Scientist: The target is a WGR domain-containing protein from Enterobacterales, possibly just one domain of it. Its sequence is MPRFEKGTRFYTLTLEQDLLGDWVVVTVYGRTGSSLGQVRIHAFPDKGEAQRYFDAECVRRLKRGYLSASS

The starting binder is a nanobody, numbered sequentially along its chain: QVQLQESGGGTVQPGGSLKLSCSAAPEIFSIIKAVGWFRQAPGQEREFVAGIYKNSGRTYYADSVKGRFTISRDNAMNAVYLQMNSVKAEDTAVYYCAAGRAPVLSRRENYYDYWGQGTQVTVSS

Where does it sit?

Colleague: On target strands carrying E16, D18, D22, V24, V26, V39, R40, I41 and A43, and on the loop residues L19 and L20. The binder reaches them through CDR2, CDR3 and framework F48. All structures and binding outcomes here are computed, not measured.

Scientist: We compare each candidate with the reference, the best design so far. What about R to W at position 58 in CDR2, with L to Y at position 105 in CDR3?

Colleague: It scores far below the starting design. Binder R58 forms a salt bridge with target D22 and a hydrogen bond to the L20 backbone, while binder L105 lies against target L19 and L20. Tryptophan removes the charge and tyrosine adds bulk. Either could hurt, but the candidate has no reliable pose.

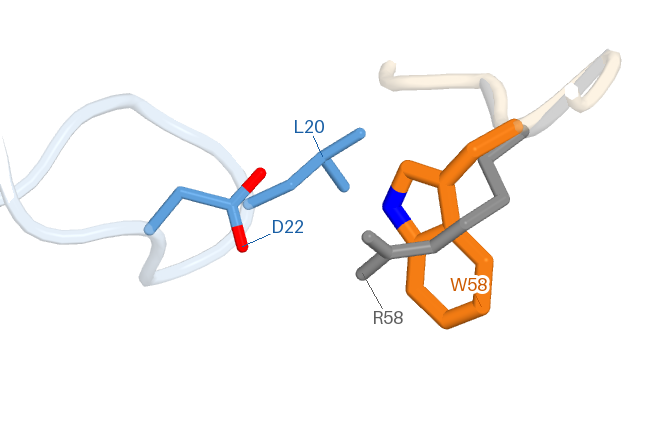
R to W at position 58 near target L20 and D22, overlaid on the reference pose, with the old side chain gray, the new orange and the target blue. These views use one predicted model apiece and draw its polar contacts as dashes; the text goes by what most predictions agree on, which may be fewer bonds.

Scientist: And P to Y at position 103 with S to Y at position 106, both in CDR3?

Colleague: Also far below the reference. Binder P103 rests on target A43, and S106 only grazes target L19. Two large rings might crowd or reshape the loop, though their placement is uncertain.

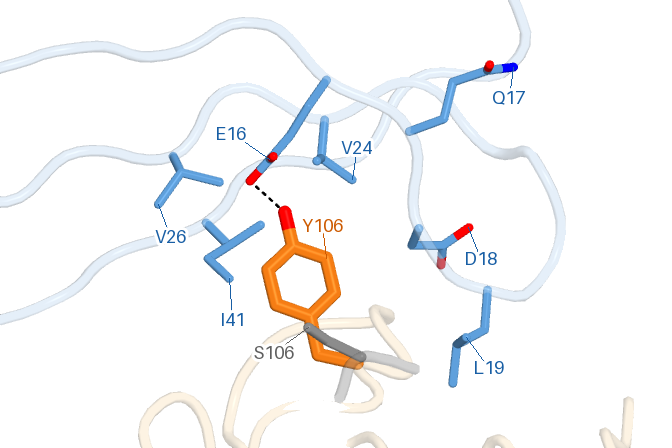
S to Y at position 106, with target residues including D18, L19 and V24.

Scientist: Y to V at position 60 in CDR2, with V to N at position 104 in CDR3?

Colleague: That scores below the reference. Binder Y60 covers target L19 and L20, and V104 nestles against target D18, V24 and I41. No dependable pose emerges, but polar asparagine seems poorly suited to that largely hydrophobic spot.

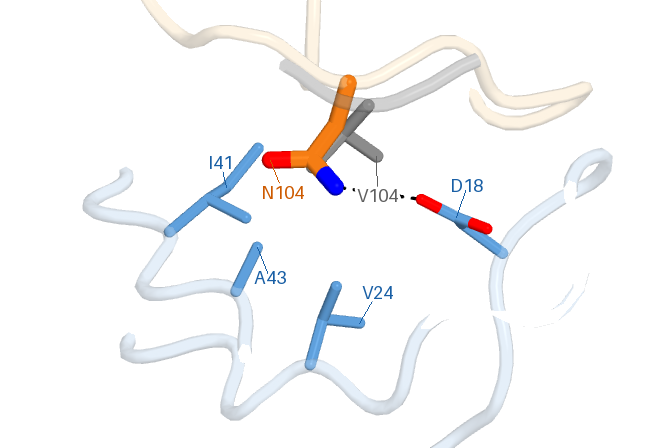
V to N at position 104, with target D18, V24, I41 and A43.

Scientist: What does Y to I at position 60 do, with L to I at position 105?

Colleague: It falls far below the reference. Both original residues touch the target's leucine pair, and L105 also makes backbone hydrogen bonds to target D18 and L19. Isoleucine stays hydrophobic but branches nearer the backbone, so shape may matter. The new contacts are unresolved.

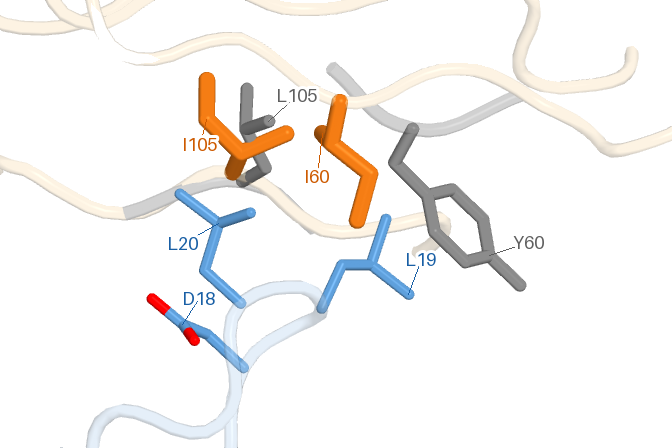
L to I at position 105 and Y to I at position 60, with target D18, L19 and L20.

Scientist: How about R to K at position 58 and S to T at position 106?

Colleague: The score is far below the reference. Lysine keeps the charge, but may not reach both target D22 and the L20 backbone as arginine does. Threonine adds a branch near target L19. Without a credible pose, neither can be singled out.

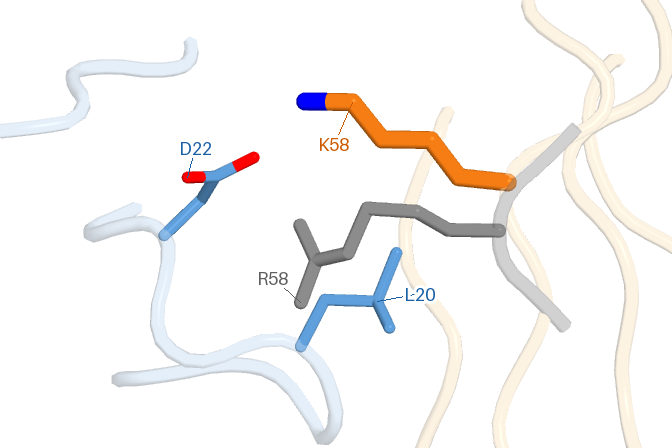
R to K at position 58, with target L20 and D22.

Scientist: V to A at position 104, with L to Q at position 105?

Colleague: Far below the reference again. Alanine offers target V24 and I41 less surface, and glutamine brings a polar group to target L19 and L20. Lost hydrophobic packing is plausible, though the model cannot place this binder firmly.

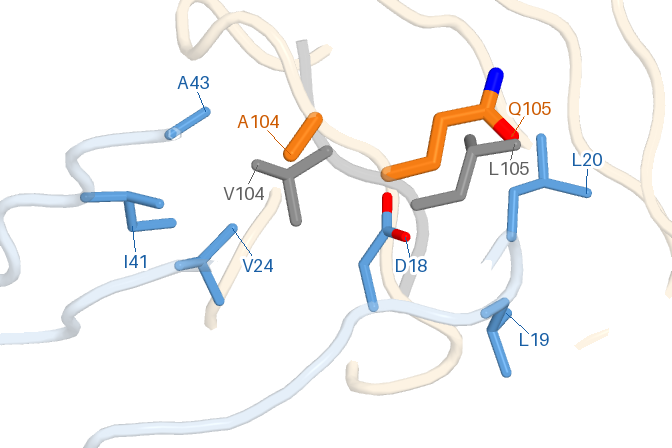
V to A at position 104 and L to Q at position 105, overlaid on the reference pose by target L19, L20, V24 and I41.

Scientist: Take T to V at position 59 in CDR2, with L to S at position 105.

Colleague: This pair lands far below the reference. Binder T59 only brushes target L20, so I suspect serine, which lacks L105's hydrophobic bulk. The pose is unsettled, and no candidate changes L105 alone.

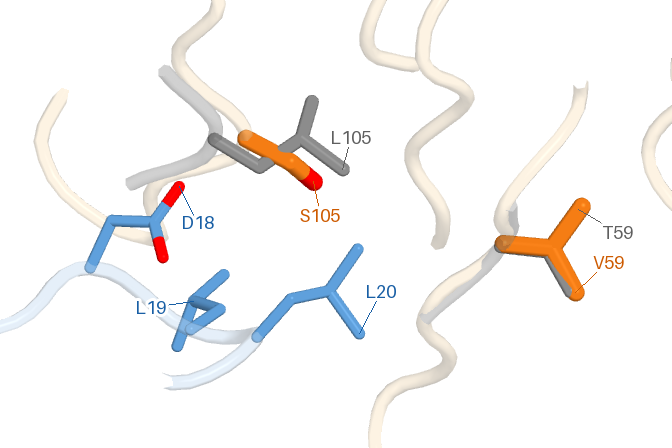
L to S at position 105 and T to V at position 59, overlaid on the reference pose by target D18, L19 and L20.

Scientist: Y to L at position 60, with R to K at position 108 in CDR3?

Colleague: It scores far below the reference. Leucine replaces the ring on target L19 and L20, and lysine alters the geometry available for binder R108's salt bridge with target E16. No trustworthy pose shows which matters.

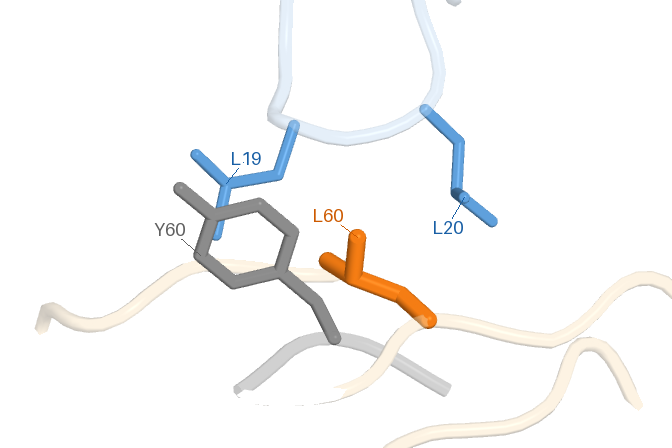
Y to L at position 60, with target L19 and L20.

Scientist: What about G to L at position 100 and E to A at position 109, both in CDR3?

Colleague: That scores above the reference and replaces it, so both substitutions carry forward. Neither original residue has a steady target contact. Binder L100 just reaches target I41, A109 still has no lasting partner, and N110 loosens from target V39. These contacts hardly explain the gain. A stiffer loop or less negative charge near an acidic site might contribute.

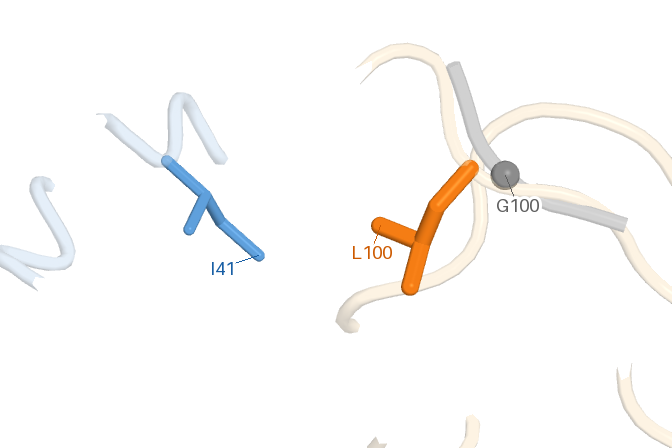
G to L at position 100, with target I41.

Scientist: On that reference, R to Y at position 101 and Y to H at position 111, both in CDR3?

Colleague: The candidate comes in far below it. Binder R101 sits near the like-charged target R40, while Y111 hydrogen-bonds to target E16 and covers V26, V39 and I41. Smaller, more polar histidine may not do both jobs, though no clear pose confirms this.

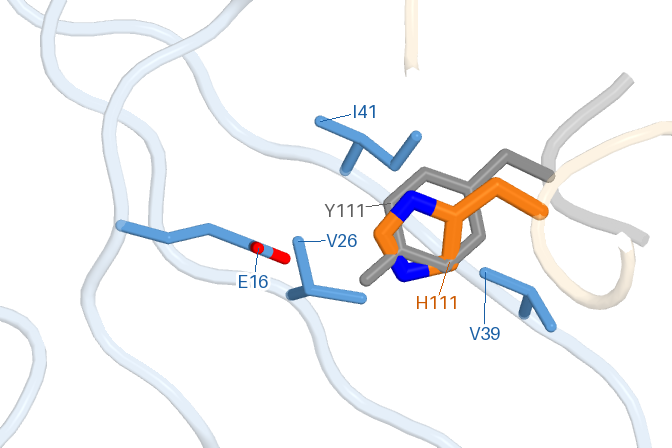
Y to H at position 111, with target E16, V26, V39 and I41.

Scientist: Y to L at position 60, now with V to N at position 104?

Colleague: Far below the reference. The substitutions alter packing on both the target's leucine pair and its V24 and I41 patch, and the pose is indeterminate. Each also appears in an earlier low-scoring pair, so either could be responsible.

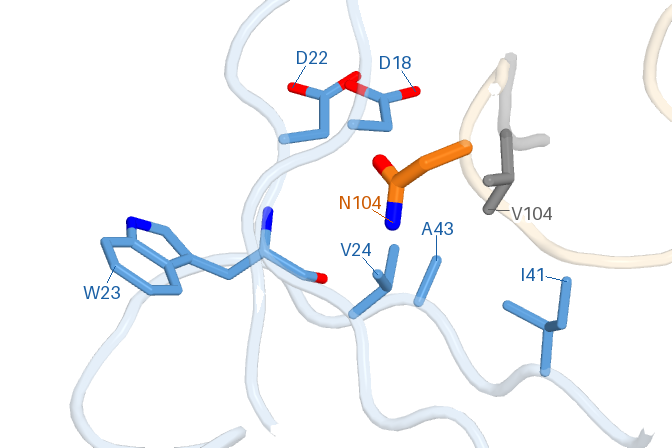
V to N at position 104, overlaid on the reference pose by target D18, V24, I41 and A43.

Scientist: R to F at position 107 in CDR3, with Y to M at position 111?

Colleague: This too scores far below the reference. Binder R107 lies along target L19, and phenylalanine changes its shape and charge. Methionine lacks Y111's ring and the hydroxyl that bonds to target E16. The resulting contacts cannot be read reliably.

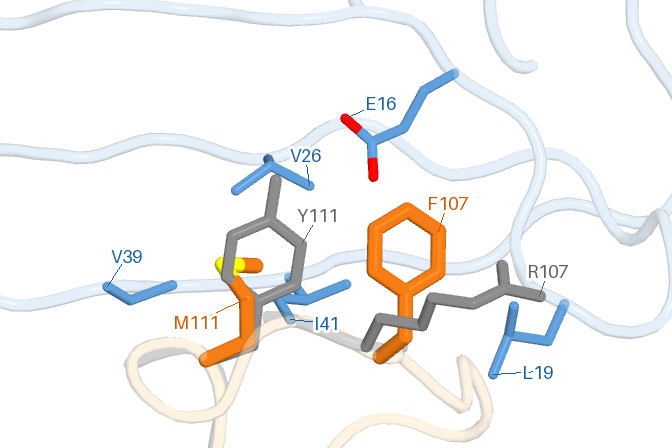
Y to M at position 111 and R to F at position 107, overlaid on the reference pose by target E16, L19, V26, V39 and I41.

Scientist: R to E at position 101, with N to V at position 110 in CDR3?

Colleague: It scores below the reference. Glutamate removes the like-charge pairing with target R40 but finds no steady partner. Binder V110 meets target L36, whereas N110 only skims V39. Those changes look harmless or helpful, so the contacts leave the drop unexplained.

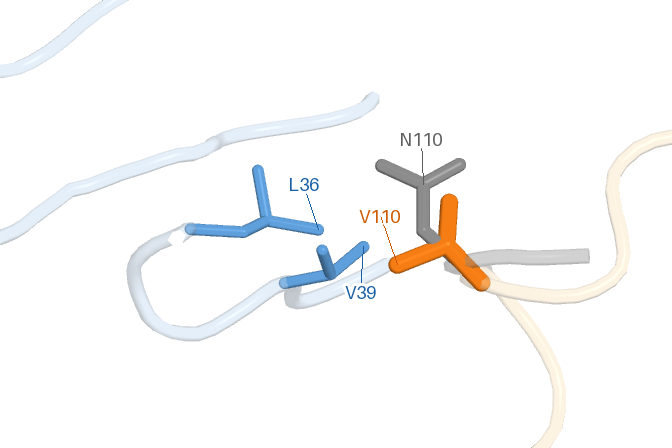
N to V at position 110, with target L36 and V39.

Scientist: Y to S at position 53 in CDR2, with Y to V at position 60?

Colleague: That scores about level with the reference, which stays. Binder Y53 hydrogen-bonds to target D18 and D22, while S53 merely grazes L20. V60 keeps target L19 but loses L20, and binder P103 leaves target A43. Both tyrosines seem dispensable here. This casts suspicion on N104 in the earlier pair with V60, although the reference has since changed.

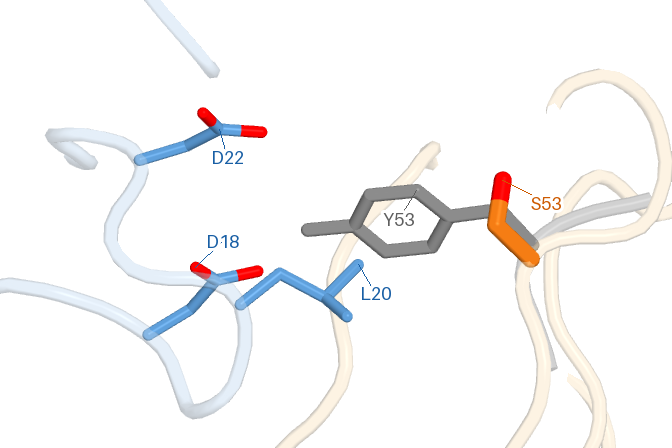
Y to S at position 53, with target D18, L20 and D22.

Scientist: T to L at position 59, with P to Y at position 103?

Colleague: The score is essentially unchanged, and neither is kept. Binder L59 brushes target L20 as threonine does. Y103 trades proline's packing on target A43 for glancing contacts with D18, D22 and A43. Its tolerance hints that Y106 explains the earlier double-tyrosine result, though that uses a different reference.

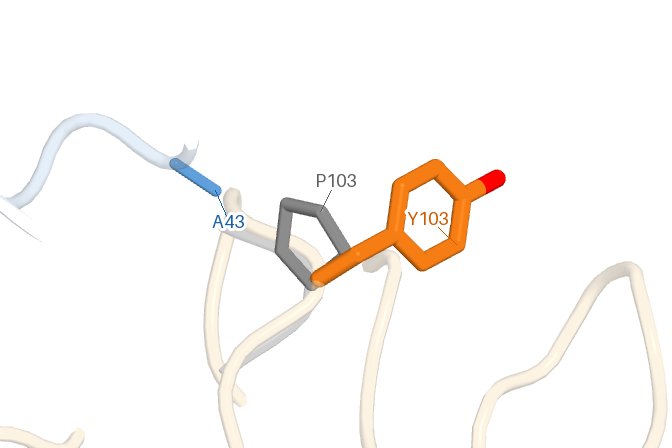
P to Y at position 103, with target A43.

Scientist: R to S at position 58, with Y to D at position 111?

Colleague: It drops far below the reference. Serine cannot form R58's salt bridge with target D22, and aspartate brings negative charge toward target E16 and the hydrophobic V26, V39 and I41. Both look unfavorable, but there is no secure pose to inspect.

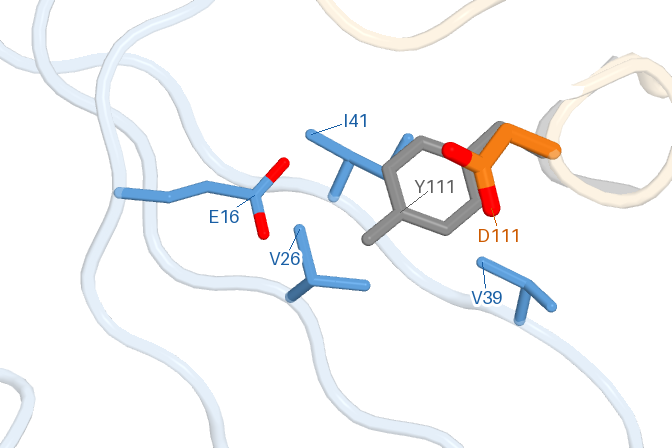
Y to D at position 111, overlaid on the reference pose by target E16, V26, V39 and I41.

Scientist: I to G at position 28 in CDR1, with Y to K at position 53?

Colleague: This scores above the reference, and both are kept. Binder K53 replaces tyrosine's hydrogen bonds to target D18 and D22 with salt bridges, while still lying against L20. Position 28 has no steady target contact either way. Charge pairing is the likelier explanation, but the lysine is never tested alone.

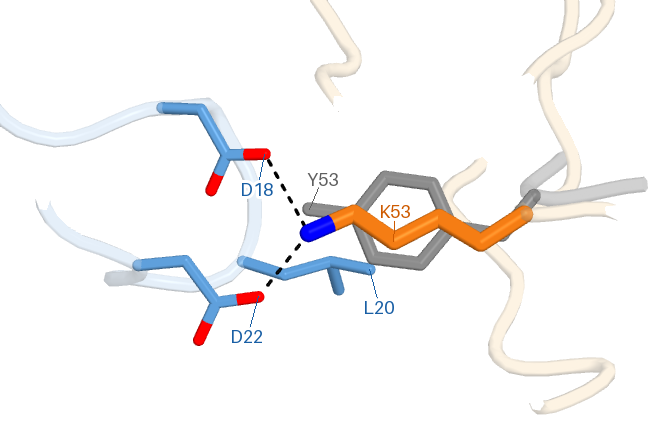
Y to K at position 53, with target D18, L20 and D22.

Scientist: Which design is best overall?

Colleague: That one, carrying G28, K53, L100 and A109. It scores far above the start, with moderate confidence in its predicted interface. Its sequence is QVQLQESGGGTVQPGGSLKLSCSAAPEGFSIIKAVGWFRQAPGQEREFVAGIKKNSGRTYYADSVKGRFTISRDNAMNAVYLQMNSVKAEDTAVYYCAALRAPVLSRRANYYDYWGQGTQVTVSS

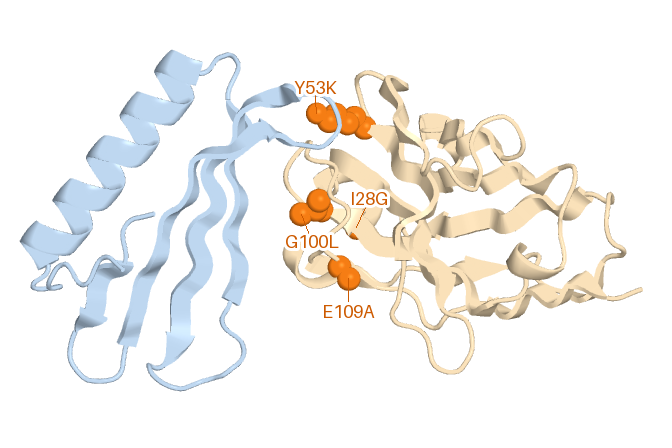
The final complex, with the target pale blue, the binder pale orange and side chains that differ from the start as orange spheres.

Scientist: So what does this target want from a binder?

Colleague: The predictions favor positive side chains, binder K53 and R58, facing target D18 and D22. They favor hydrophobic cover for target L19 and L20, from L105 with its backbone hydrogen bonds, supported by F48, Y60 and R107. On the strands, they favor binder V104 against target V24 and I41, and Y111 spanning V26, V39 and I41 while bonding to E16.

Binder positions 59 and 103 appear tolerant, and position 60 can accept valine. The predictions discourage replacing R58, V104, L105 or Y111, even with similar residues, and putting polar or acidic groups on the hydrophobic patches. Since all substitutions come in pairs, each position's individual role remains an inference.